Designing a minibinder against a Chloroflexota nuclease domain

The surface our binder covers is rich in arginine and lysine, with aromatic side chains among them, and is assembled from helices, strands and loops. It belongs to a Phage-Barnase-EndoU-ColicinE5/D-RelE like nuclease 3 domain-containing protein from Chloroflexota. All the structures and effects on binding that we discuss are computed, and none is measured.

Here is the target: MEAKPRYYVNDLANLTEPHHVLLIGSICPEWVAGIADLTADNLELVLTQPRLQYIRSKADGRIRFLDLALQAVLDPDEVHRNRHPNNAIFYKRLGPRGYLKVVVWLQREKTDRQHSIGDFYPRDAVRVERARGAMLVWRKA

And here is the starting binder, 70 residues long: SDKEKEKKAFRKLIKEAGGDEDQVEKMFKDLKNYTIKELAKELIEYIEDNGLDESDLGKKVVKFLRKFAQ

Predicted structure:
Amino acid sequence: MEAKPRYYVNDLANLTEPHHVLLIGSICPEWVAGIADLTADNLELVLTQPRLQYIRSKADGRIRFLDLALQAVLDPDEVHRNRHPNNAIFYKRLGPRGYLKVVVWLQREKTDRQHSIGDFYPRDAVRVERARGAMLVWRKA
Amino acid sequence: SDKEKEKKAFRKLIKEAGGDEDQVEKMFKDLKNYTIKELAKELIEYIEDNGLDESDLGKKVVKFLRKFAQ
């Protein structure tokens, strides 16, 4: 199977082929400044069809958080680094005891690839709070 | 010790799955008080967060680690 050029679709229903991407929006460079230096031509954040398929396949039903994950990456409460240097972890508060964790894969060397959602799932607030000392790079005032 | 032998095996498996040995070594340093069970859980999360479990080898490594994580 030959690799096809990336093709933007305009909604999730059309995200059906391996080369399709859904444009979510732009990453704010300030949120990830502690992880990567983004330029104005390197801000696009997408959801790829293979990652949507992967997330749908998880038995815990995490796909039900998809709309919240898309919202969280455009309005996060805090962003952490991860041990992999190309990852940014976006957290959106769900309630007093939990956050939605969204893993974003930053593509620093791209000419034809954007940043993309890698995964998302709930995370206990205690774990998020414990990680701040080592991992926090940005937090909403 | 048995813990150190298992950590060495985990590090090798992560490298084979496409992970970074230096990142795993730093994780082991940061989490020195974790049990093997807890470290296996952290390594599964590392693999899955990075999409390393999309390959057949990565899937097998996660399956192996789950034996320790239960």
């Amino acid at each position: 199977m030959e690799a096809k050029p990336r093709y933007y679709v305009n909604d999730l229903a059309n995200l059906t082929e391996p080369h399709h991407v859904l444009l979510i929006g732009s990453i704010c460079p300030e949120w990830v400044a502690g992880i990567a230096d983004l330029t104005a031509d390197n801000l696009e954040l997408v959801l790829t069809q293979p990652r949507l398929q992967y997330i749908r396949s998880k038995a815990d039903g995490r796909i039900r958080f998809l709309d919240l994950a898309l919202q969280a990456v455009l309005d996060p409460d805090e962003v952490h680094r991860n041990r992999h240097p190309n990852n940014a972890i976006f957290y959106k508060r769900l309630g007093p005891r939990g956050y939605l964790k969204v893993v974003v894969w930053l593509q620093r060397e791209k000419t034809d690839r954007q940043h993309s959602i890698g995964d998302f799932y709930p995370r206990d607030a205690v774990r998020v709070e414990r990680a701040r000392g080592a991992m926090l790079v940005w937090r909403k005032a | 010790s048995d813990k150190e032998k298992e950590k060495k095996a985990f590090r090798k498996l992560i490298k084979e799955a496409g992970g970074d040995e230096d990142q795993v070594e730093k994780m082991f340093k940061d989490l020195k008080n974790y049990t093997i069970k807890e470290l296996a859980k952290e390594l599964i999360e590392y693999i899955e967060d990075n999409g390393l479990d999309e390959s057949d080898l990565g899937k097998k490594v996660v399956k192996f680690l789950r034996k320790f994580a239960q």

The binder's second helix lies against the target loop bearing R83 and H84. Its third helix offers acidic side chains to the target's K58, K101, R123 and R127, and the loop that follows reaches the target's R51 and Y54. Each mutant carries one replacement in the binder and is compared with the current lead, which at first is the starting design.

Mutant 1. K26H is predicted to be tolerated, with no real change. The lysine, in the second helix, only grazes the target's R83, and the histidine finds no lasting partner. There seems to be little to lose here, and we keep the starting design.

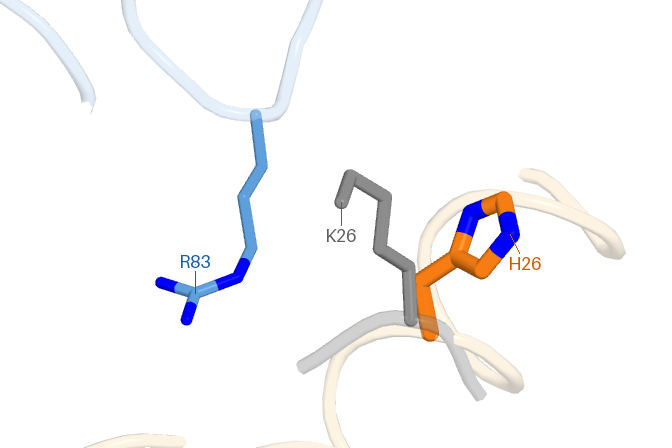
K26H beside the target's R83, with the old side chain in gray, the new one in orange and target residues in blue. Only one of the repeated predictions is pictured each time, with dashes for its possible hydrogen bonds; the description keeps to bonds found in a majority of the models.

Mutant 2. N50H is predicted to bind worse. At the end of the third helix, the asparagine rests against the target's H84 and hydrogen bonds to its N87. Histidine stays against H84, but trades the N87 bond for a backbone hydrogen bond with the target's R108. The larger ring may be awkward to accommodate.

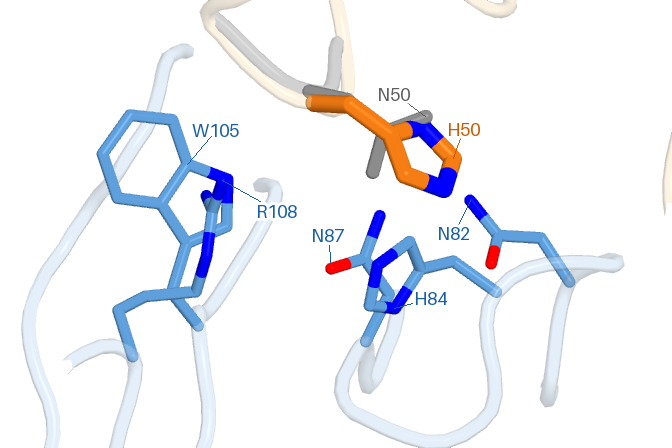
N50H among the target's N82, H84, N87, W105 and R108.

Mutant 3. D49I is strongly disfavored by the calculation. This third-helix aspartate forms a salt bridge with the target's K101, lies against V103, and hydrogen bonds to Y121 and, through a backbone contact, to W105. With isoleucine, the binder cannot be placed reliably, so we have no new contacts to read. Presumably a hydrocarbon side chain cannot satisfy those polar partners.

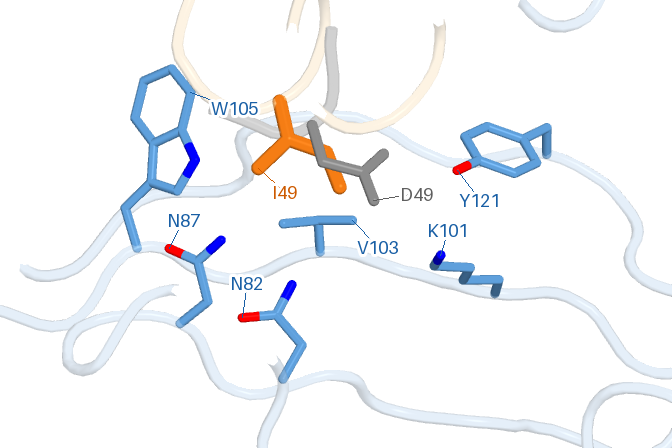
D49I with the target's K101, V103, W105 and Y121.

Mutant 4. E48L is predicted to be damaging. The glutamate, also in the third helix, pairs with the target's K58, whereas leucine merely brushes its R51 and Y54. Elsewhere, binder Q23 gains contact with target P85, and target R83 switches its salt bridge from binder D30 to E42. Losing the K58 pairing is a plausible cause.

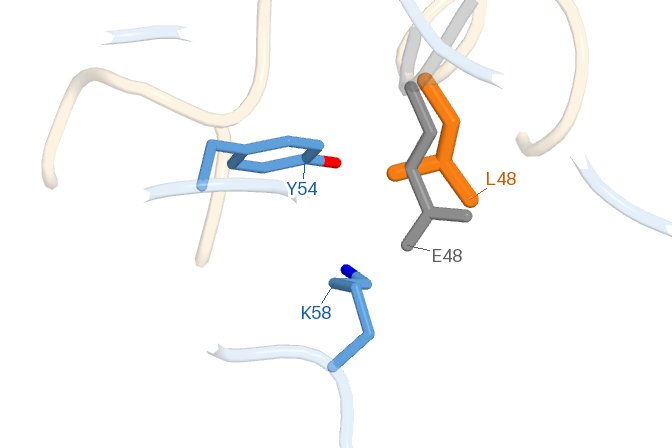
E48L near the target's Y54 and K58.

Mutant 5. K26R leaves predicted binding about where it was. Arginine keeps the positive charge and, like lysine, only skims the target's R83. The lead is unchanged.

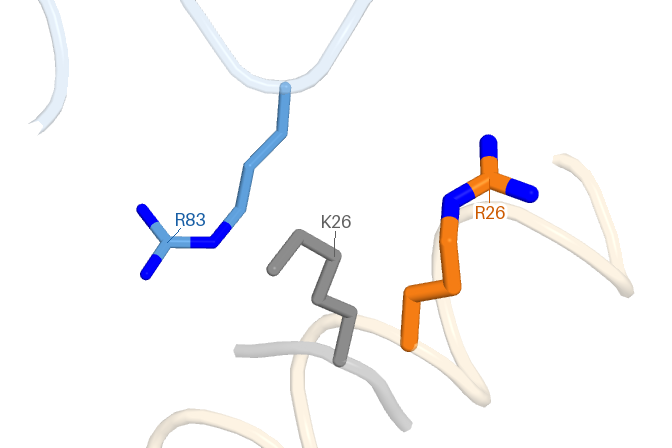
K26R next to the target's R83.

Mutant 6. D49N is predicted to bind much worse. This one is instructive, because asparagine has nearly the shape of aspartate and keeps the contacts with the target's V103, W105 and Y121. What disappears is the salt bridge to target K101, along with the one between binder D30 and target R83. Together with the isoleucine result, this suggests that position 49 needs the negative charge itself.

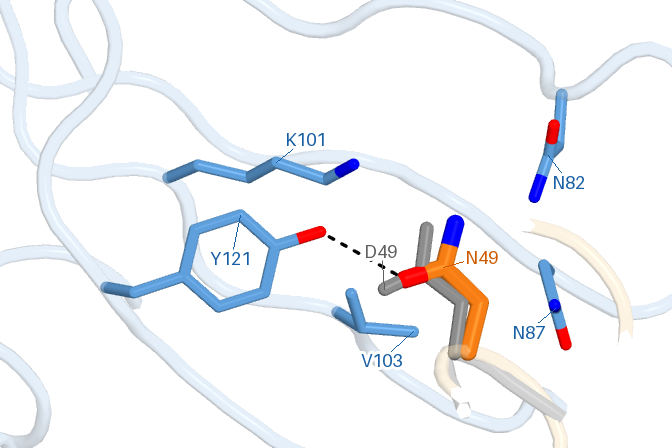
D49N with the target's K101, V103 and Y121.

Mutant 7. The calculation disfavors Y46R. The tyrosine, in the third helix, has no persistent contact with the target, but arginine brings a positive charge up to the target's R83, and binder M27 loses its contact with that residue. Repulsion is the likely reason: even an idle position can do harm when given an unsuitable charge.

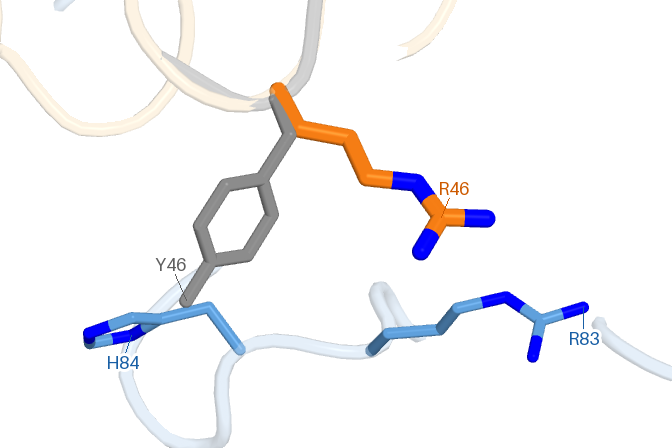
Y46R beside the target's R83 and H84.

Mutant 8. E42W is predicted to bind worse. The glutamate ties the third helix to the target's R127 through a salt bridge, while tryptophan leans against the target's R83 instead. Aromatic rings can pair well with arginine, but here that apparently fails to repay the lost charge pair.

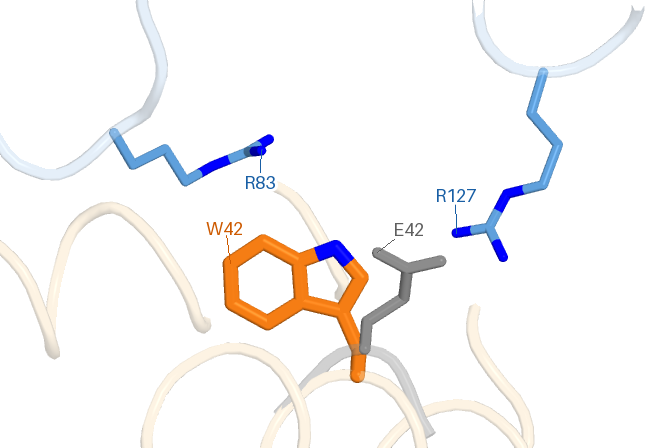
E42W with the target's R83 and R127.

Mutant 9. E54Q is predicted to be tolerated. In the loop after the third helix, the glutamate's salt bridge to the target's R51 becomes a hydrogen bond, and the glutamine also settles against the target's Y54. A neutral polar group seems sufficient here, but with no clear gain we retain glutamate.

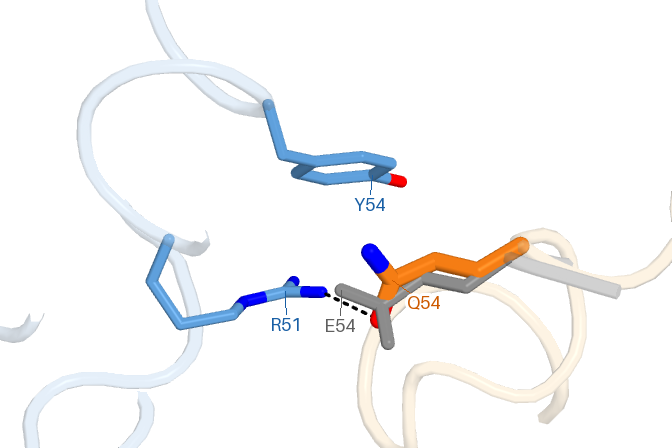
E54Q near the target's R51 and Y54.

Mutant 10. E48A is predicted to be very damaging. The salt bridge to the target's K58 is gone, and alanine makes only glancing contact with its R51, Y54 and D119. New contacts from binder Q23 to target P85 and from binder E54 to target Y54 do not rescue it. Both alanine and leucine remove the acid, which points to the charge, and alanine may fare worse because it also leaves more space empty.

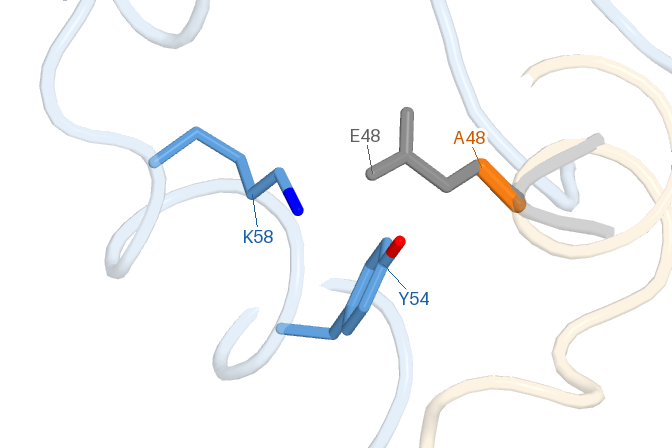
E48A near the target's Y54 and K58.

Mutant 11. E42R is predicted to bind far worse. Where glutamate paired with the target's R127, we now have one arginine facing another. Turning attraction into repulsion would explain why this costs more than the neutral tryptophan does.

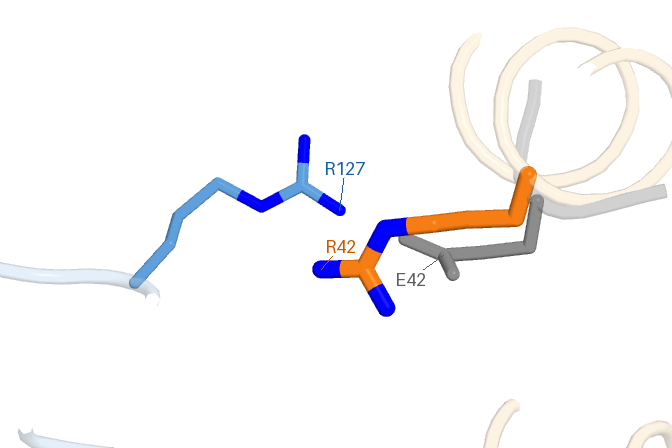
E42R opposite the target's R127.

Mutant 12. M27E is disfavored by the calculation. The methionine, in the second helix, lies against the target's R83. You might expect glutamate to form a salt bridge there, but it only makes packing contact. R83 loses its salt bridge with binder D30, while gaining one with binder E42 and touching binder Y46. Evidently an extra acid near an arginine is no guarantee of improvement.

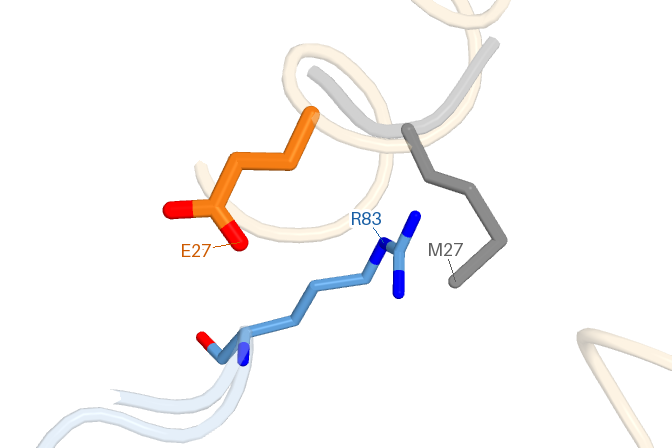
M27E against the target's R83.

Mutant 13. M27I is predicted to be damaging. Isoleucine still touches the target's R83, and binder E54 gains contact with target Y54, but the salt bridge from binder D30 to R83 again disappears. Since both the charged and the branched replacement lose it, methionine's flexible, nonpolar chain may help hold R83 where D30 can reach it.

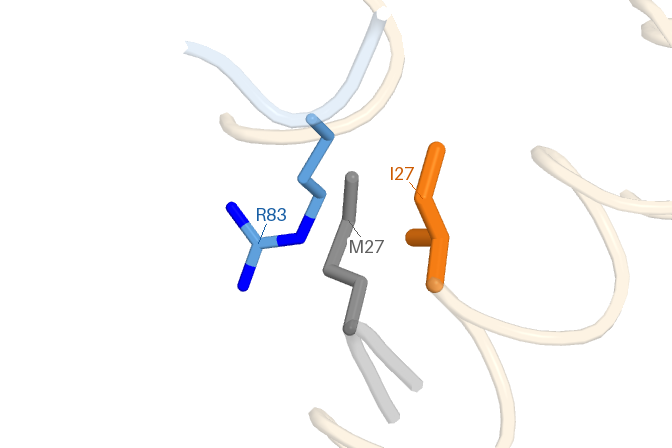
M27I against the target's R83.

Mutant 14. K26G makes essentially no difference to predicted binding. Even without a side chain, the position keeps its faint contact with the target's R83. As with histidine and arginine, the result suggests that this residue contributes little to the interface.

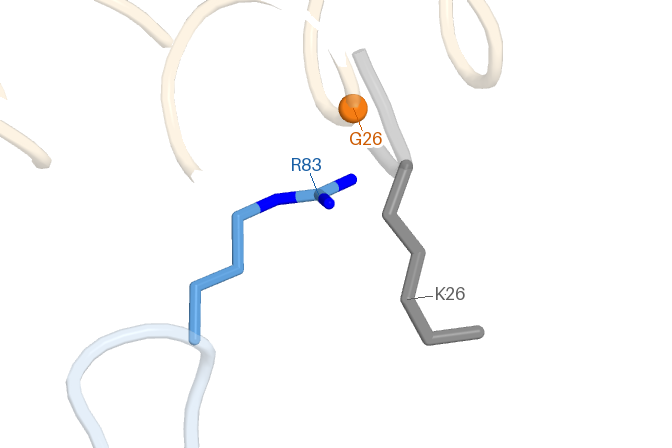
K26G beside the target's R83.

Mutant 15. D49H is predicted to be severely damaging. The aspartate's network with the target's K101, V103, W105 and Y121 gives way to a complex too uncertain to interpret. Histidine can hydrogen bond, but like isoleucine and asparagine it lacks the negative charge that this site appears to require.

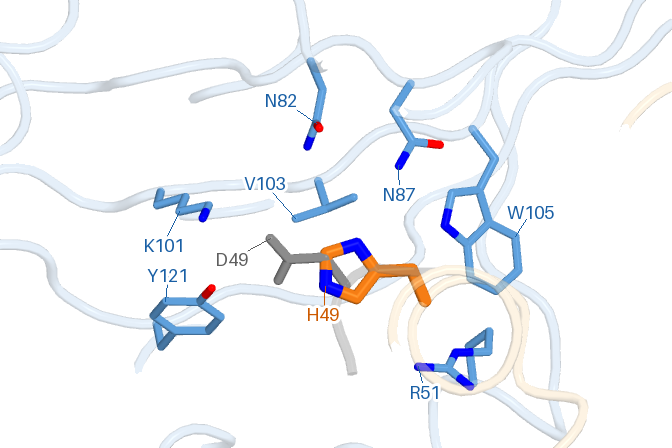
D49H among the target's R51, K101, V103, W105 and Y121.

Mutant 16. E45D is predicted to be advantageous. The glutamate, in the third helix, forms salt bridges with the target's K101, R123 and R127. The shorter aspartate lets go of K101 and keeps the arginines. Meanwhile binder Y34 comes to rest against target R130, binder E38 forms a salt bridge with that same arginine, and binder Y46 meets target R83. Perhaps the shorter acid lets the helix sit closer, broadening the interface. We carry E45D forward in the new lead.

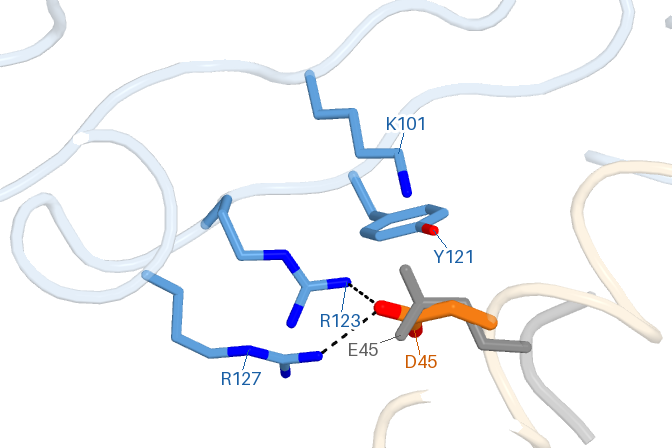
E45D with the target's K101, Y121, R123 and R127.

Mutant 17. N50G, made on that new lead, is favored by the calculation. Glycine gives up the asparagine's packing against the target's H84 and its hydrogen bond to N87, and makes a backbone hydrogen bond with H84. Binder Y46 now gains both packing and a backbone hydrogen bond with H84, and binder D49 gains a backbone hydrogen bond with N87. Since the larger histidine did worse, we can infer that clearing space here lets the chains approach each other. The current lead now has both E45D and N50G.

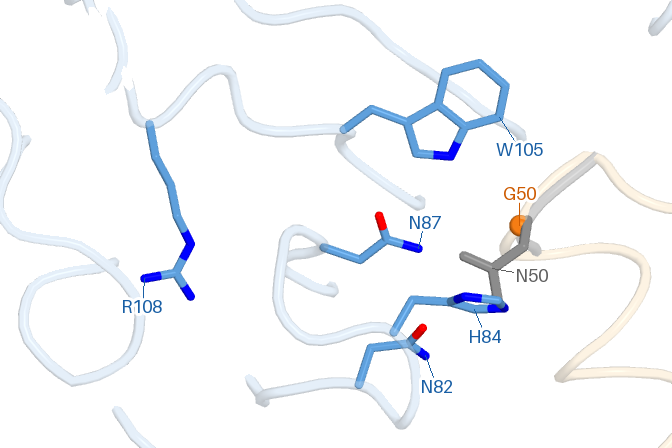
N50G among the target's N82, H84, N87, W105 and R108.

Mutant 18. K41E is predicted to bind about as well as the current lead. Reversing this third-helix charge looks attractive near the target's R127, but glutamate, like lysine, stays at the fringe of that residue. Farther away, binder E48 loses a salt bridge with target R62, and binder D53 and E54 lose some contact with target Y54. The contacts do not explain why those losses cost so little. We keep the lysine.

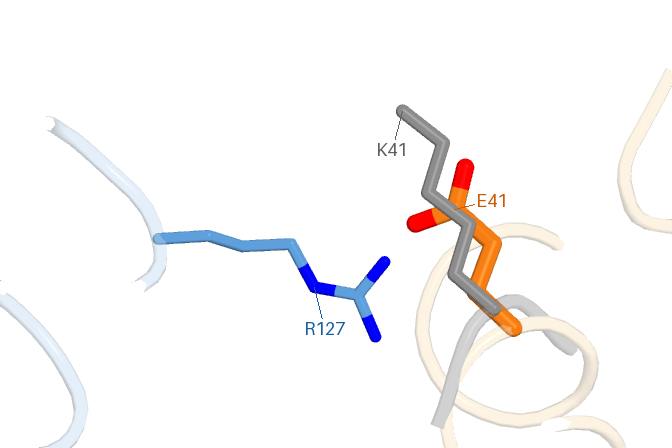
K41E near the target's R127.

The best design is therefore mutant 17, carrying E45D and N50G, with a confidently modelled interface and much better predicted binding than the start.

Its sequence is: SDKEKEKKAFRKLIKEAGGDEDQVEKMFKDLKNYTIKELAKELIDYIEDGGLDESDLGKKVVKFLRKFAQ

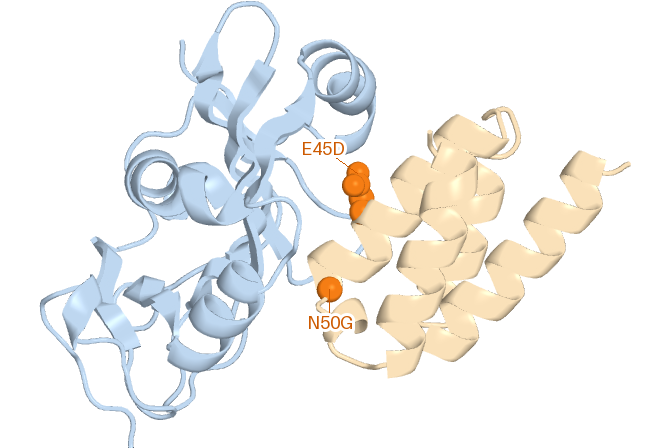
The whole final complex, with the target in pale blue, the binder in pale orange and the side chains that differ from the start as orange spheres.

So what does this target want from a binder? The predictions favor an acidic third helix, with each charge precisely placed. They favor aspartate at 49 for the target's K101 and Y121, glutamate at 48 for its K58, and glutamate at 42 for its R127. At 45, facing the target's R123 and R127, the shorter aspartate is preferred to glutamate.

Along the target's R83 and H84 loop, the predictions favor a close fit: glycine at binder position 50, tyrosine at 46, and methionine at 27 alongside the D30 salt bridge. Binder Y34 and E38 extend the modelled interface to the target's R130, though neither was varied. Positions 26, 41 and 54 accept the replacements tried.

What the predictions tell us to avoid is removing the acid at 42, 48 or 49, placing arginine at 42 or 46 against the target's own arginines, and adding bulk at 50. Adding acids indiscriminately is not rewarded either, since glutamate is disfavored at 27 and brings no predicted gain at 41.